The target is a NinB family protein from Xanthomonadales.

Target sequence: MKLATESDRTRFIAFVQGQPLPLDVDCKPWRKSRSNDQNAMLWAMYAPLAEHMGYDAEDVHEWMCGHFWGWKDIKVPKTPRNPEGLASVPMRSTTRDENGKRNVIDKATFSKFVEMVDRVAAQAGVFIPMREAA

Starting nanobody, numbered sequentially rather than by an antibody scheme: QVQLVESGGGLVQAGGSLRLSCAASGFNFAFAIMGWYRQAPGKQRELVAAIDALSNTEYADFVEGRFTISRGNAKNTVYLQMNSLSVEDTAVYYCATRVPGGGIRAYRYWGQGTQVTVSS

Here is the predicted structure of the unmutated complex.
Amino acid sequence: MKLATESDRTRFIAFVQGQPLPLDVDCKPWRKSRSNDQNAMLWAMYAPLAEHMGYDAEDVHEWMCGHFWGWKDIKVPKTPRNPEGLASVPMRSTTRDENGKRNVIDKATFSKFVEMVDRVAAQAGVFIPMREAA
Amino acid sequence: QVQLVESGGGLVQAGGSLRLSCAASGFNFAFAIMGWYRQAPGKQRELVAAIDALSNTEYADFVEGRFTISRGNAKNTVYLQMNSLSVEDTAVYYCATRVPGGGIRAYRYWGQGTQVTVSS
């Protein structure tokens, strides 16, 4: 969570005051990074896709990651809706490796990922107004 | 709702060919990842072939170049051309899809299957 304004700070303080103790809080100075800029562009591309598909952008992102890197099955608790106890997740994401550790993909791989997103959108007839695909 | 209807199964002599079709509805087919799986009696369901939204394909090792997956986006249909069939290919073949959303991020959707029987 980014606290960019005094209003953000006030809302955060009110939230913390409403939480039961004990409470573990970690705060550090916010810094803009190159991965933040890449993420902002990517999520803007997801907006028209998410609207067309009827999903939220997080679902679109997860699907694009699975499309790009493939899927793996993981064991989860069995339920009547999921009697086999299996869930499918992407092998990795743009920011986490196969083991779930933070690992941000390089610029070349990110460019290929964006190109894939553009191609999928074009095949589905979805216009993406942001063209930073190079 | 997501619906997948397989067709094209049947009885065929060893060395013969079959073409399976899967008609899809209830989701945006252009975004879907489509797949064919098979299950022989007493065995686990296994991937045969998959095709993504960009027509990139993946095949199980046992396919050995004998099968070809393809998709017809205009007809919302995925195909499996199966050549050089052997008795070991006898199974129920299932069409499957993975789509974003639908409230079930972790699940695949399955068809009811079509029987393929290869006689020697």

All structures and outcomes below are computed predictions, unverified by measurement.

## Variant 1

The first variant swapped F to I at position 31, P to D at 100 and R to K at 105. In the binder's CDR1 loop, F31 had rested against target M53, W63 and V120. In CDR3, P100 had met target Y55 and W63, while R105 grazed E62 and S88.

These swaps were expected to lower affinity, so the start remained the running best. The model could not place the variant reliably. Putting charged aspartate against two aromatic rings may have been costly.

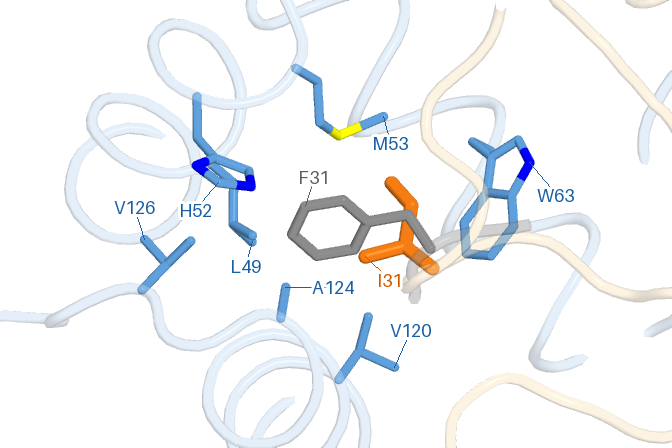
F to I at position 31 near target M53, W63 and V120, with the old side chain gray, the new one orange and target residues blue. These views use one predicted model apiece and draw its polar contacts as dashes; some don't hold up in repeat predictions, and the text doesn't count them.

## Variant 2

F to I at position 31 came again, now with G to R at 102 in CDR3, where glycine had made no lasting contact.

If I had to sum up the prediction, it'd be far better, and this became the running best. I31 nestled against target M53, V120 and A124, while R102 lay along target Y55 and hydrogen-bonded to the G54 backbone. Branched isoleucine plausibly suited the greasy patch, and arginine offered reach and hydrogen bond donors, though neither swap was tested alone.

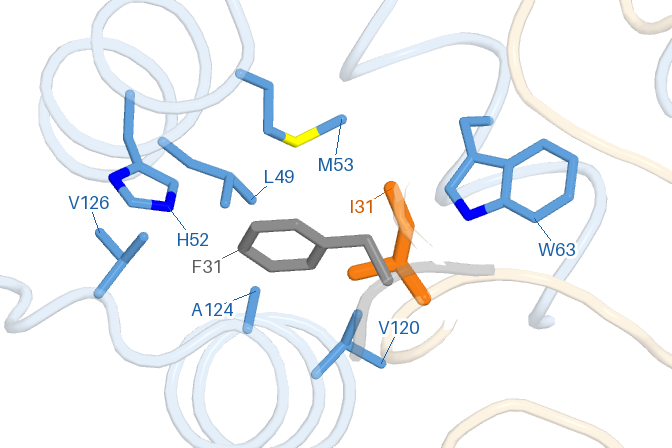
F to I at position 31 beside target M53, W63, V120 and A124.

## Variant 3

Next came R to I at position 105 and A to H at 106. R105 had touched target I74 and A87, while A106 sat against W63 and W71 and paired backbones with S88.

The binder bearing both was predicted to underperform the running best. H106 gained a hydrogen bond to target E62, but I105 kept only A87, and binder R102 and I104 lost contacts with target Y55 and D59, respectively. The bulkier histidine may have shifted the loop.

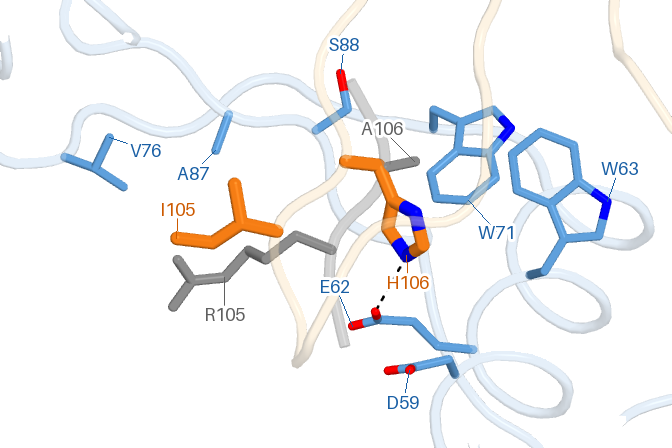
A to H at position 106 and R to I at 105, near target E62, W71 and A87.

## Variant 4

This variant swapped A to T at position 30, L to M at 54 and R to T at 102. A30 had brushed target Q123 and A124, CDR2's L54 had leaned on H67, M116, R119 and V120, and R102 had held G54 and Y55.

Its predicted affinity, set against the running best, came out far behind. No dependable complex emerged, but threonine was probably too short to stand in for arginine.

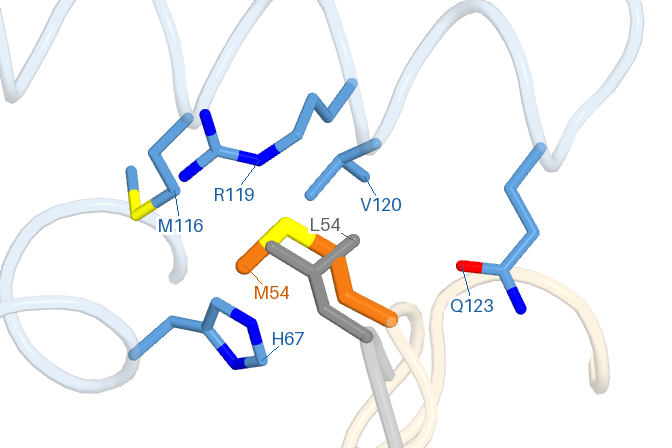
L to M at position 54 among target H67, M116, R119 and V120.

## Variant 5

N to G at position 28 accompanied R to L at 102. N28 had only skimmed target M53, whereas R102 engaged G54 and Y55.

Given these swaps, modelled binding dropped sharply, leaving the binder's placement uncertain. Leucine's side chain cannot donate a hydrogen bond, and glycine may also have loosened CDR1.

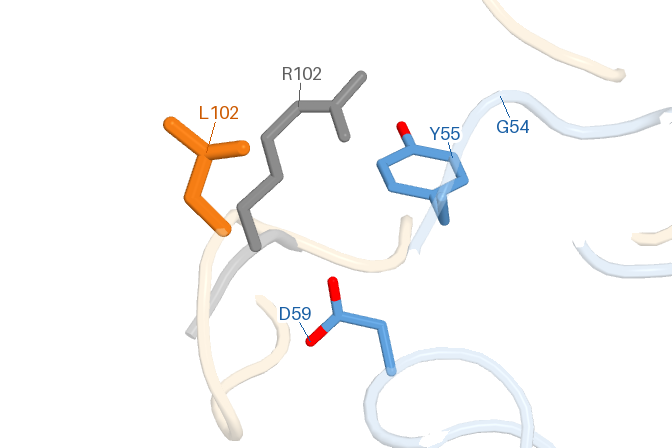
R to L at position 102 near target G54, Y55 and D59.

## Variant 6

Here the swaps were P to L at position 100 and R to S at 102. Both old residues had touched target Y55, with P100 also meeting W63 and R102 bonding to G54.

With both applied, contact with the target was expected to weaken. L100 kept proline's partners and added target D59, but S102 made no stable contact and binder G103 lost its backbone bond to D59. The extra packing apparently did not cover those losses.

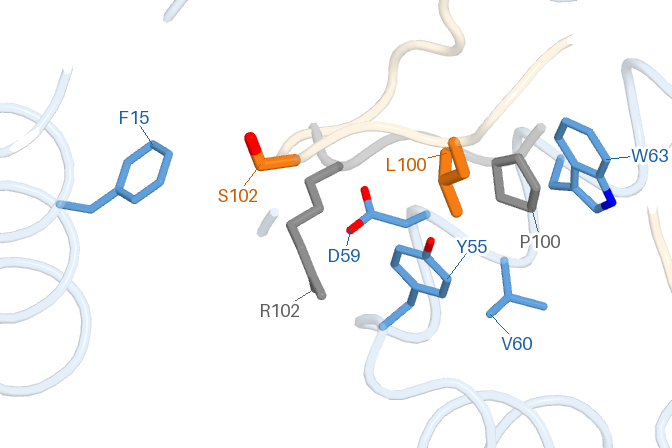
P to L at position 100 and R to S at 102 near target Y55, D59 and W63, with the old binder overlaid on the new pose.

## Variant 7

CDR3 took V to Q at position 99, I to R at 104 and A to S at 106. V99 had grazed target W63, I104 had lain against E58 and E62 with a backbone bond to D59, and A106 had met W63, W71 and S88.

These swaps were expected to raise affinity, giving a new running best. R104 added a salt bridge to target E58, while Q99 and S106 kept their predecessors' contacts. A positive charge plausibly suited this acidic helix, though binder N28 also gained a hydrogen bond to target H52.

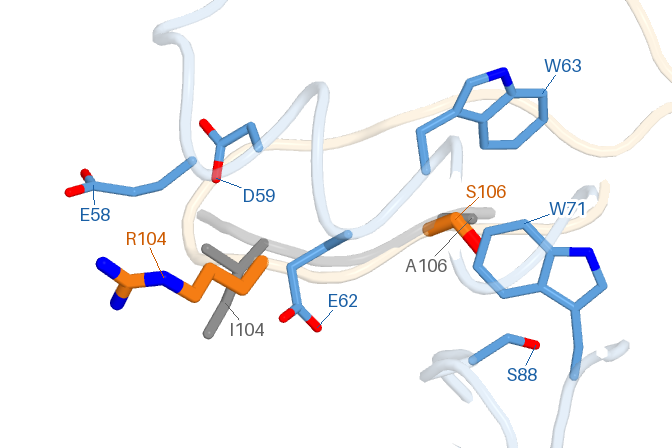
I to R at position 104 and A to S at 106, near target E58, E62 and W63.

## Variant 8

R to K at position 102 and R to S at 104 replaced two arginines, the first facing target G54 and Y55, the second E58, D59 and E62.

My short verdict on this prediction would be much worse. K102 made only glancing contact, and S104 traded the salt bridge and backbone bond for a hydrogen bond to target E62. Positive charge alone seemed insufficient at 102, perhaps because lysine lacks arginine's flat tip.

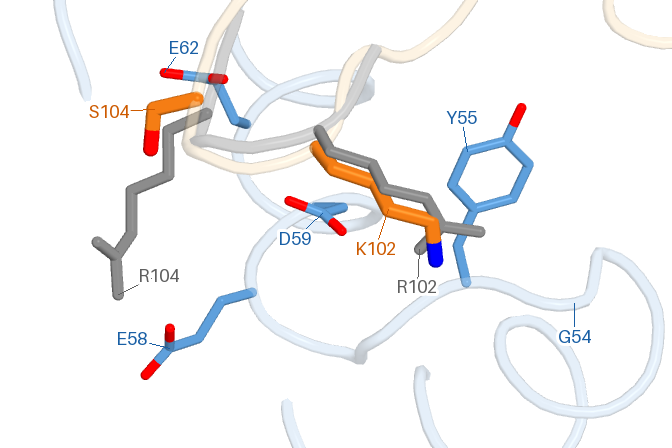
R to K at position 102 and R to S at 104, near target G54, Y55, E58 and E62.

## Variant 9

This variant swapped R to F at position 98, S to Q at 106 and R to Y at 108. R98 and S106 had each touched target W63 and W71 and bonded to S88, while R108 formed a salt bridge with D73.

In the model, it underperformed the running best. F98 and Q106 stayed on the tryptophans, and Y108 hydrogen-bonded to target D73, L86 and S88. However, binder R104 let go of E58 and D59, suggesting that gains along the target's strands came at the helix's expense.

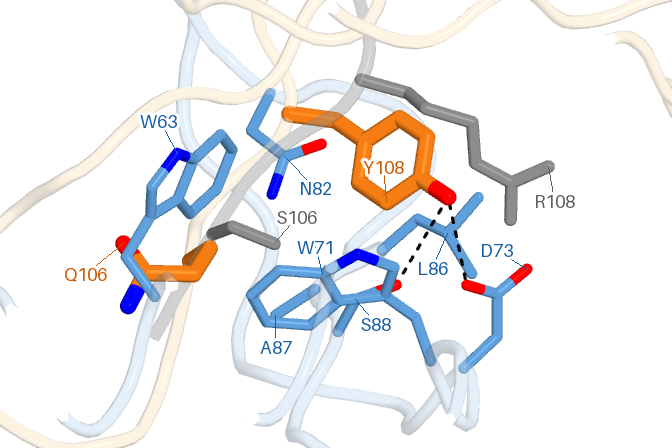
S to Q at position 106 and R to Y at 108, near target W71, D73, L86 and S88.

## Variant 10

I to Y at position 31 came with G to W at 101. I31 had sat against target M53, V120 and A124, while G101 skimmed Y55 and D59.

Computed affinity came out far behind the running best, with no trustworthy binding geometry. Tyrosine may have pushed a hydroxyl into a nonpolar patch, or tryptophan may have disrupted a turn that needed glycine's flexibility.

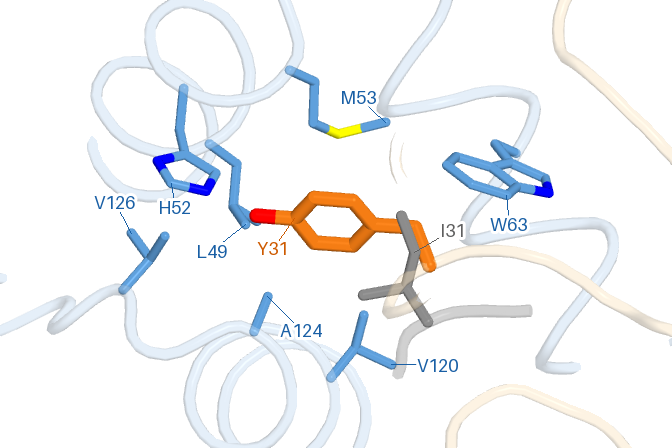
I to Y at position 31 near target M53, V120 and A124.

## Variant 11

The next pair was R to L at position 98 and S to A at 106. Both old residues had contacted target W63, W71 and S88.

Predicted binding rose, making this the running best. L98 gave up the hydrogen bond to target S88, A106 kept its backbone pairing there, and both stayed against the tryptophans. Binder R105 also reached target V76. Compact nonpolar side chains probably suited this aromatic surface.

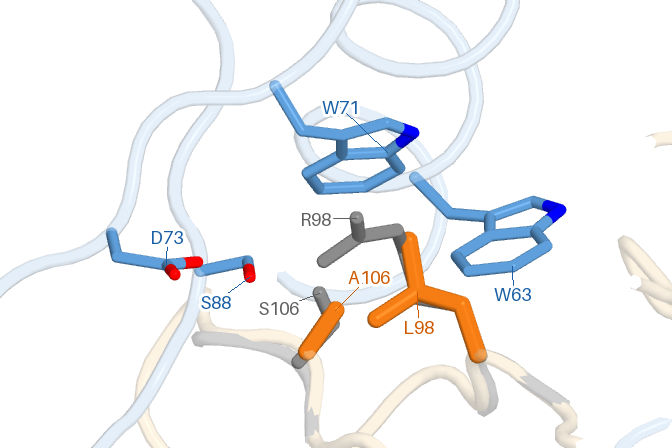
R to L at position 98 and S to A at 106, near target W63, W71 and S88.

## Variant 12

This variant swapped I to F at position 31, A to V at 53 and R to G at 102. I31 had touched target M53 and V120, A53's backbone had bonded to H67, and R102 had held G54 and Y55.

With these applied, the grip on the target was expected to weaken. F31 reached further, adding target L49 and H52 among others, but V53 exchanged its hydrogen bond for packing and G102 merely brushed D59. The lost polar contacts may have outweighed the added bulk.

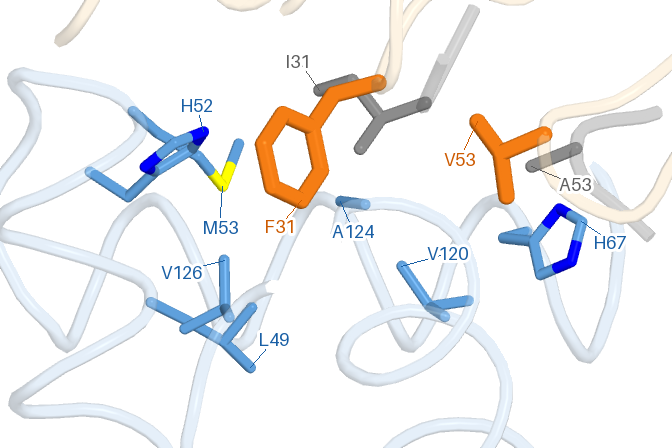
I to F at position 31 and A to V at 53, near target M53, H67 and V120.

## Variant 13

A to L at position 30 was paired with A to L at 53. A30 had rested on target Q123 and A124, and A53 had made its backbone bond to H67.

The pair was expected to lower affinity greatly. L53 touched target H67 and V120 without that bond, L30 scarcely reached Q123, and binder I31, L54 and P100 all lost contacts. The larger side chains likely propped the surfaces apart.

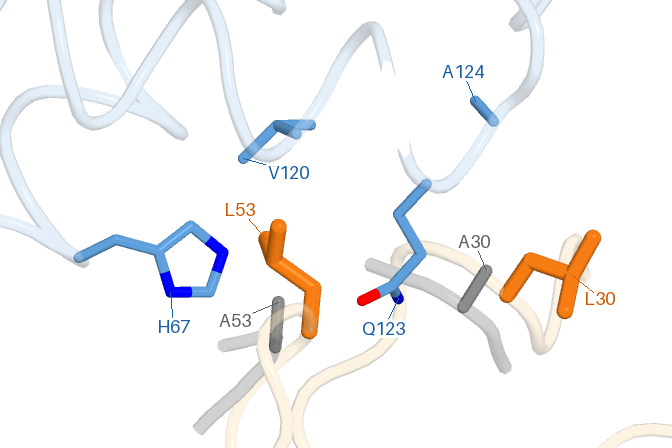
A to L at positions 30 and 53, near target H67, V120, Q123 and A124.

## Variant 14

Next were I to V at position 33, R to S at 102 and R to G at 108. I33 had contacted target W63, H67 and W71, R102 had held G54 and Y55, and R108 by now only grazed S88.

Summed up briefly, the prediction was far worse. Without a reliable structure the cause stayed unclear, though trimming I33 may have compounded the loss of R102.

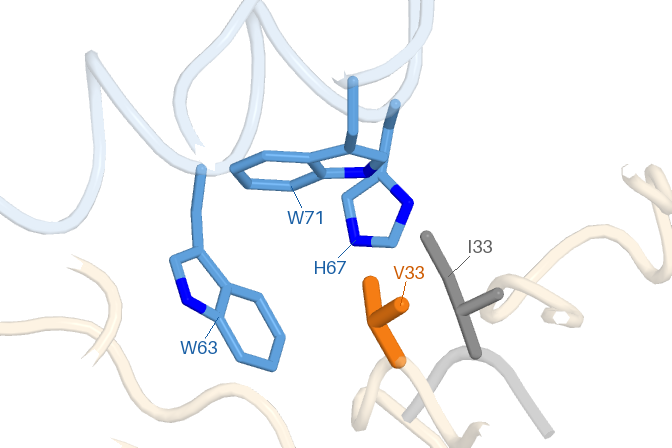
I to V at position 33 near target W63, H67 and W71.

## Variant 15

This variant swapped L to W at position 54 and Y to W at 107. L54 had fitted among target H67, M116, R119 and V120, while Y107 touched A87.

The resulting binder was predicted to underperform the running best by a wide margin, and the model found no convincing fit. Tryptophan may have been too large for leucine's place against the helices.

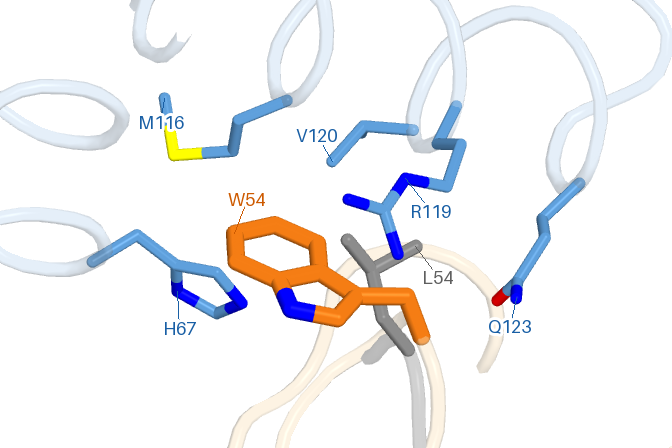
L to W at position 54 among target H67, M116, R119 and V120.

## Variant 16

I to R at position 31 came with Y to E at 107. I31 had lain against target M53 and V120, and Y107 against A87.

Predicted affinity fell far behind the running best, and the complex had no dependable arrangement. Both swaps put charges at nonpolar contacts, where shedding water would probably be costly.

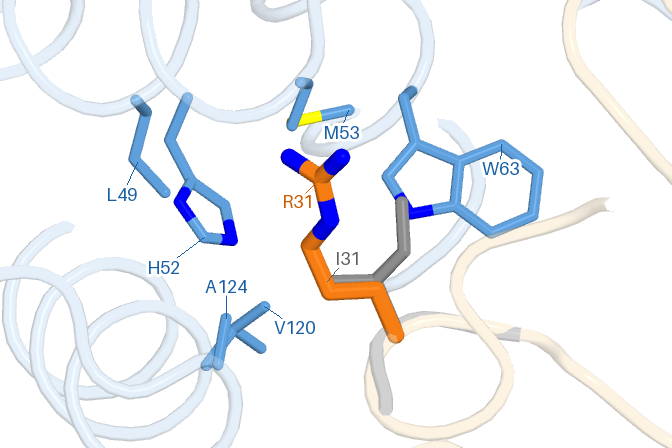
I to R at position 31 near target M53, W63 and V120, with the variant overlaid on the earlier design's pose.

## Variant 17

Here the swaps were I to V at position 31 and R to G at 104. I31 had met target M53 and V120. R104 had touched target E58 and E62, by now without a salt bridge, and bonded through its backbone to D59.

Modelled binding stayed about level, and the running best was kept. V31 touched target V120 and A124, and G104 preserved the bond to D59, suggesting that the backbone mattered more than the side chain at 104.

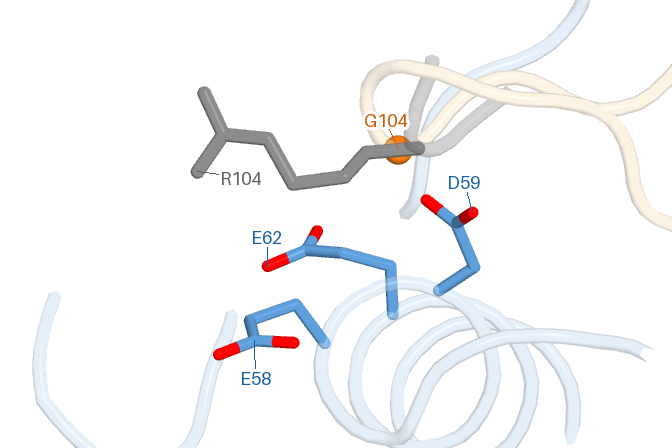
R to G at position 104 near target E58, D59 and E62.

## What this target wants

The best design overall was variant 11: QVQLVESGGGLVQAGGSLRLSCAASGFNFAIAIMGWYRQAPGKQRELVAAIDALSNTEYADFVEGRFTISRGNAKNTVYLQMNSLSVEDTAVYYCATLQPGRGRRAYRYWGQGTQVTVSS

It carried F to I at position 31, R to L at 98, V to Q at 99, G to R at 102 and I to R at 104. It was predicted to bind far better than the start, with moderate confidence in the interface.

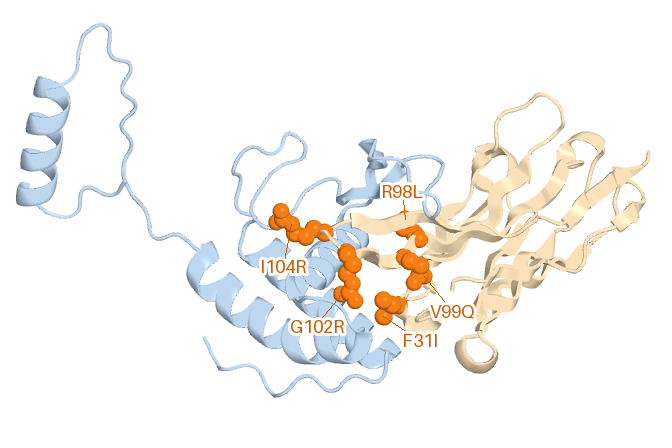
The final complex, with the target pale blue, the binder pale orange and side chains that differ from the start as orange spheres.

Because swaps always came in groups, preferences at single positions remain inferences. The predictions favored medium-sized aliphatic side chains at binder positions 31, 33, 54 and 98, covering target M53, W63, H67, W71 and V120, with small alanines at 30 and 53. In CDR3, they favored proline at 100 and arginine at 102 against target Y55, and every variant that replaced R102 fell behind. They also favored backbone hydrogen bonds from binder 103 and 104 to target D59, and from a small residue at 106 to target S88.

The predictions argued against charge on the nonpolar contacts at 31, 100 and 107, extra bulk at 30, 53, 54 and 101, and new contacts that cost CDR3 its hold on target Y55 and D59.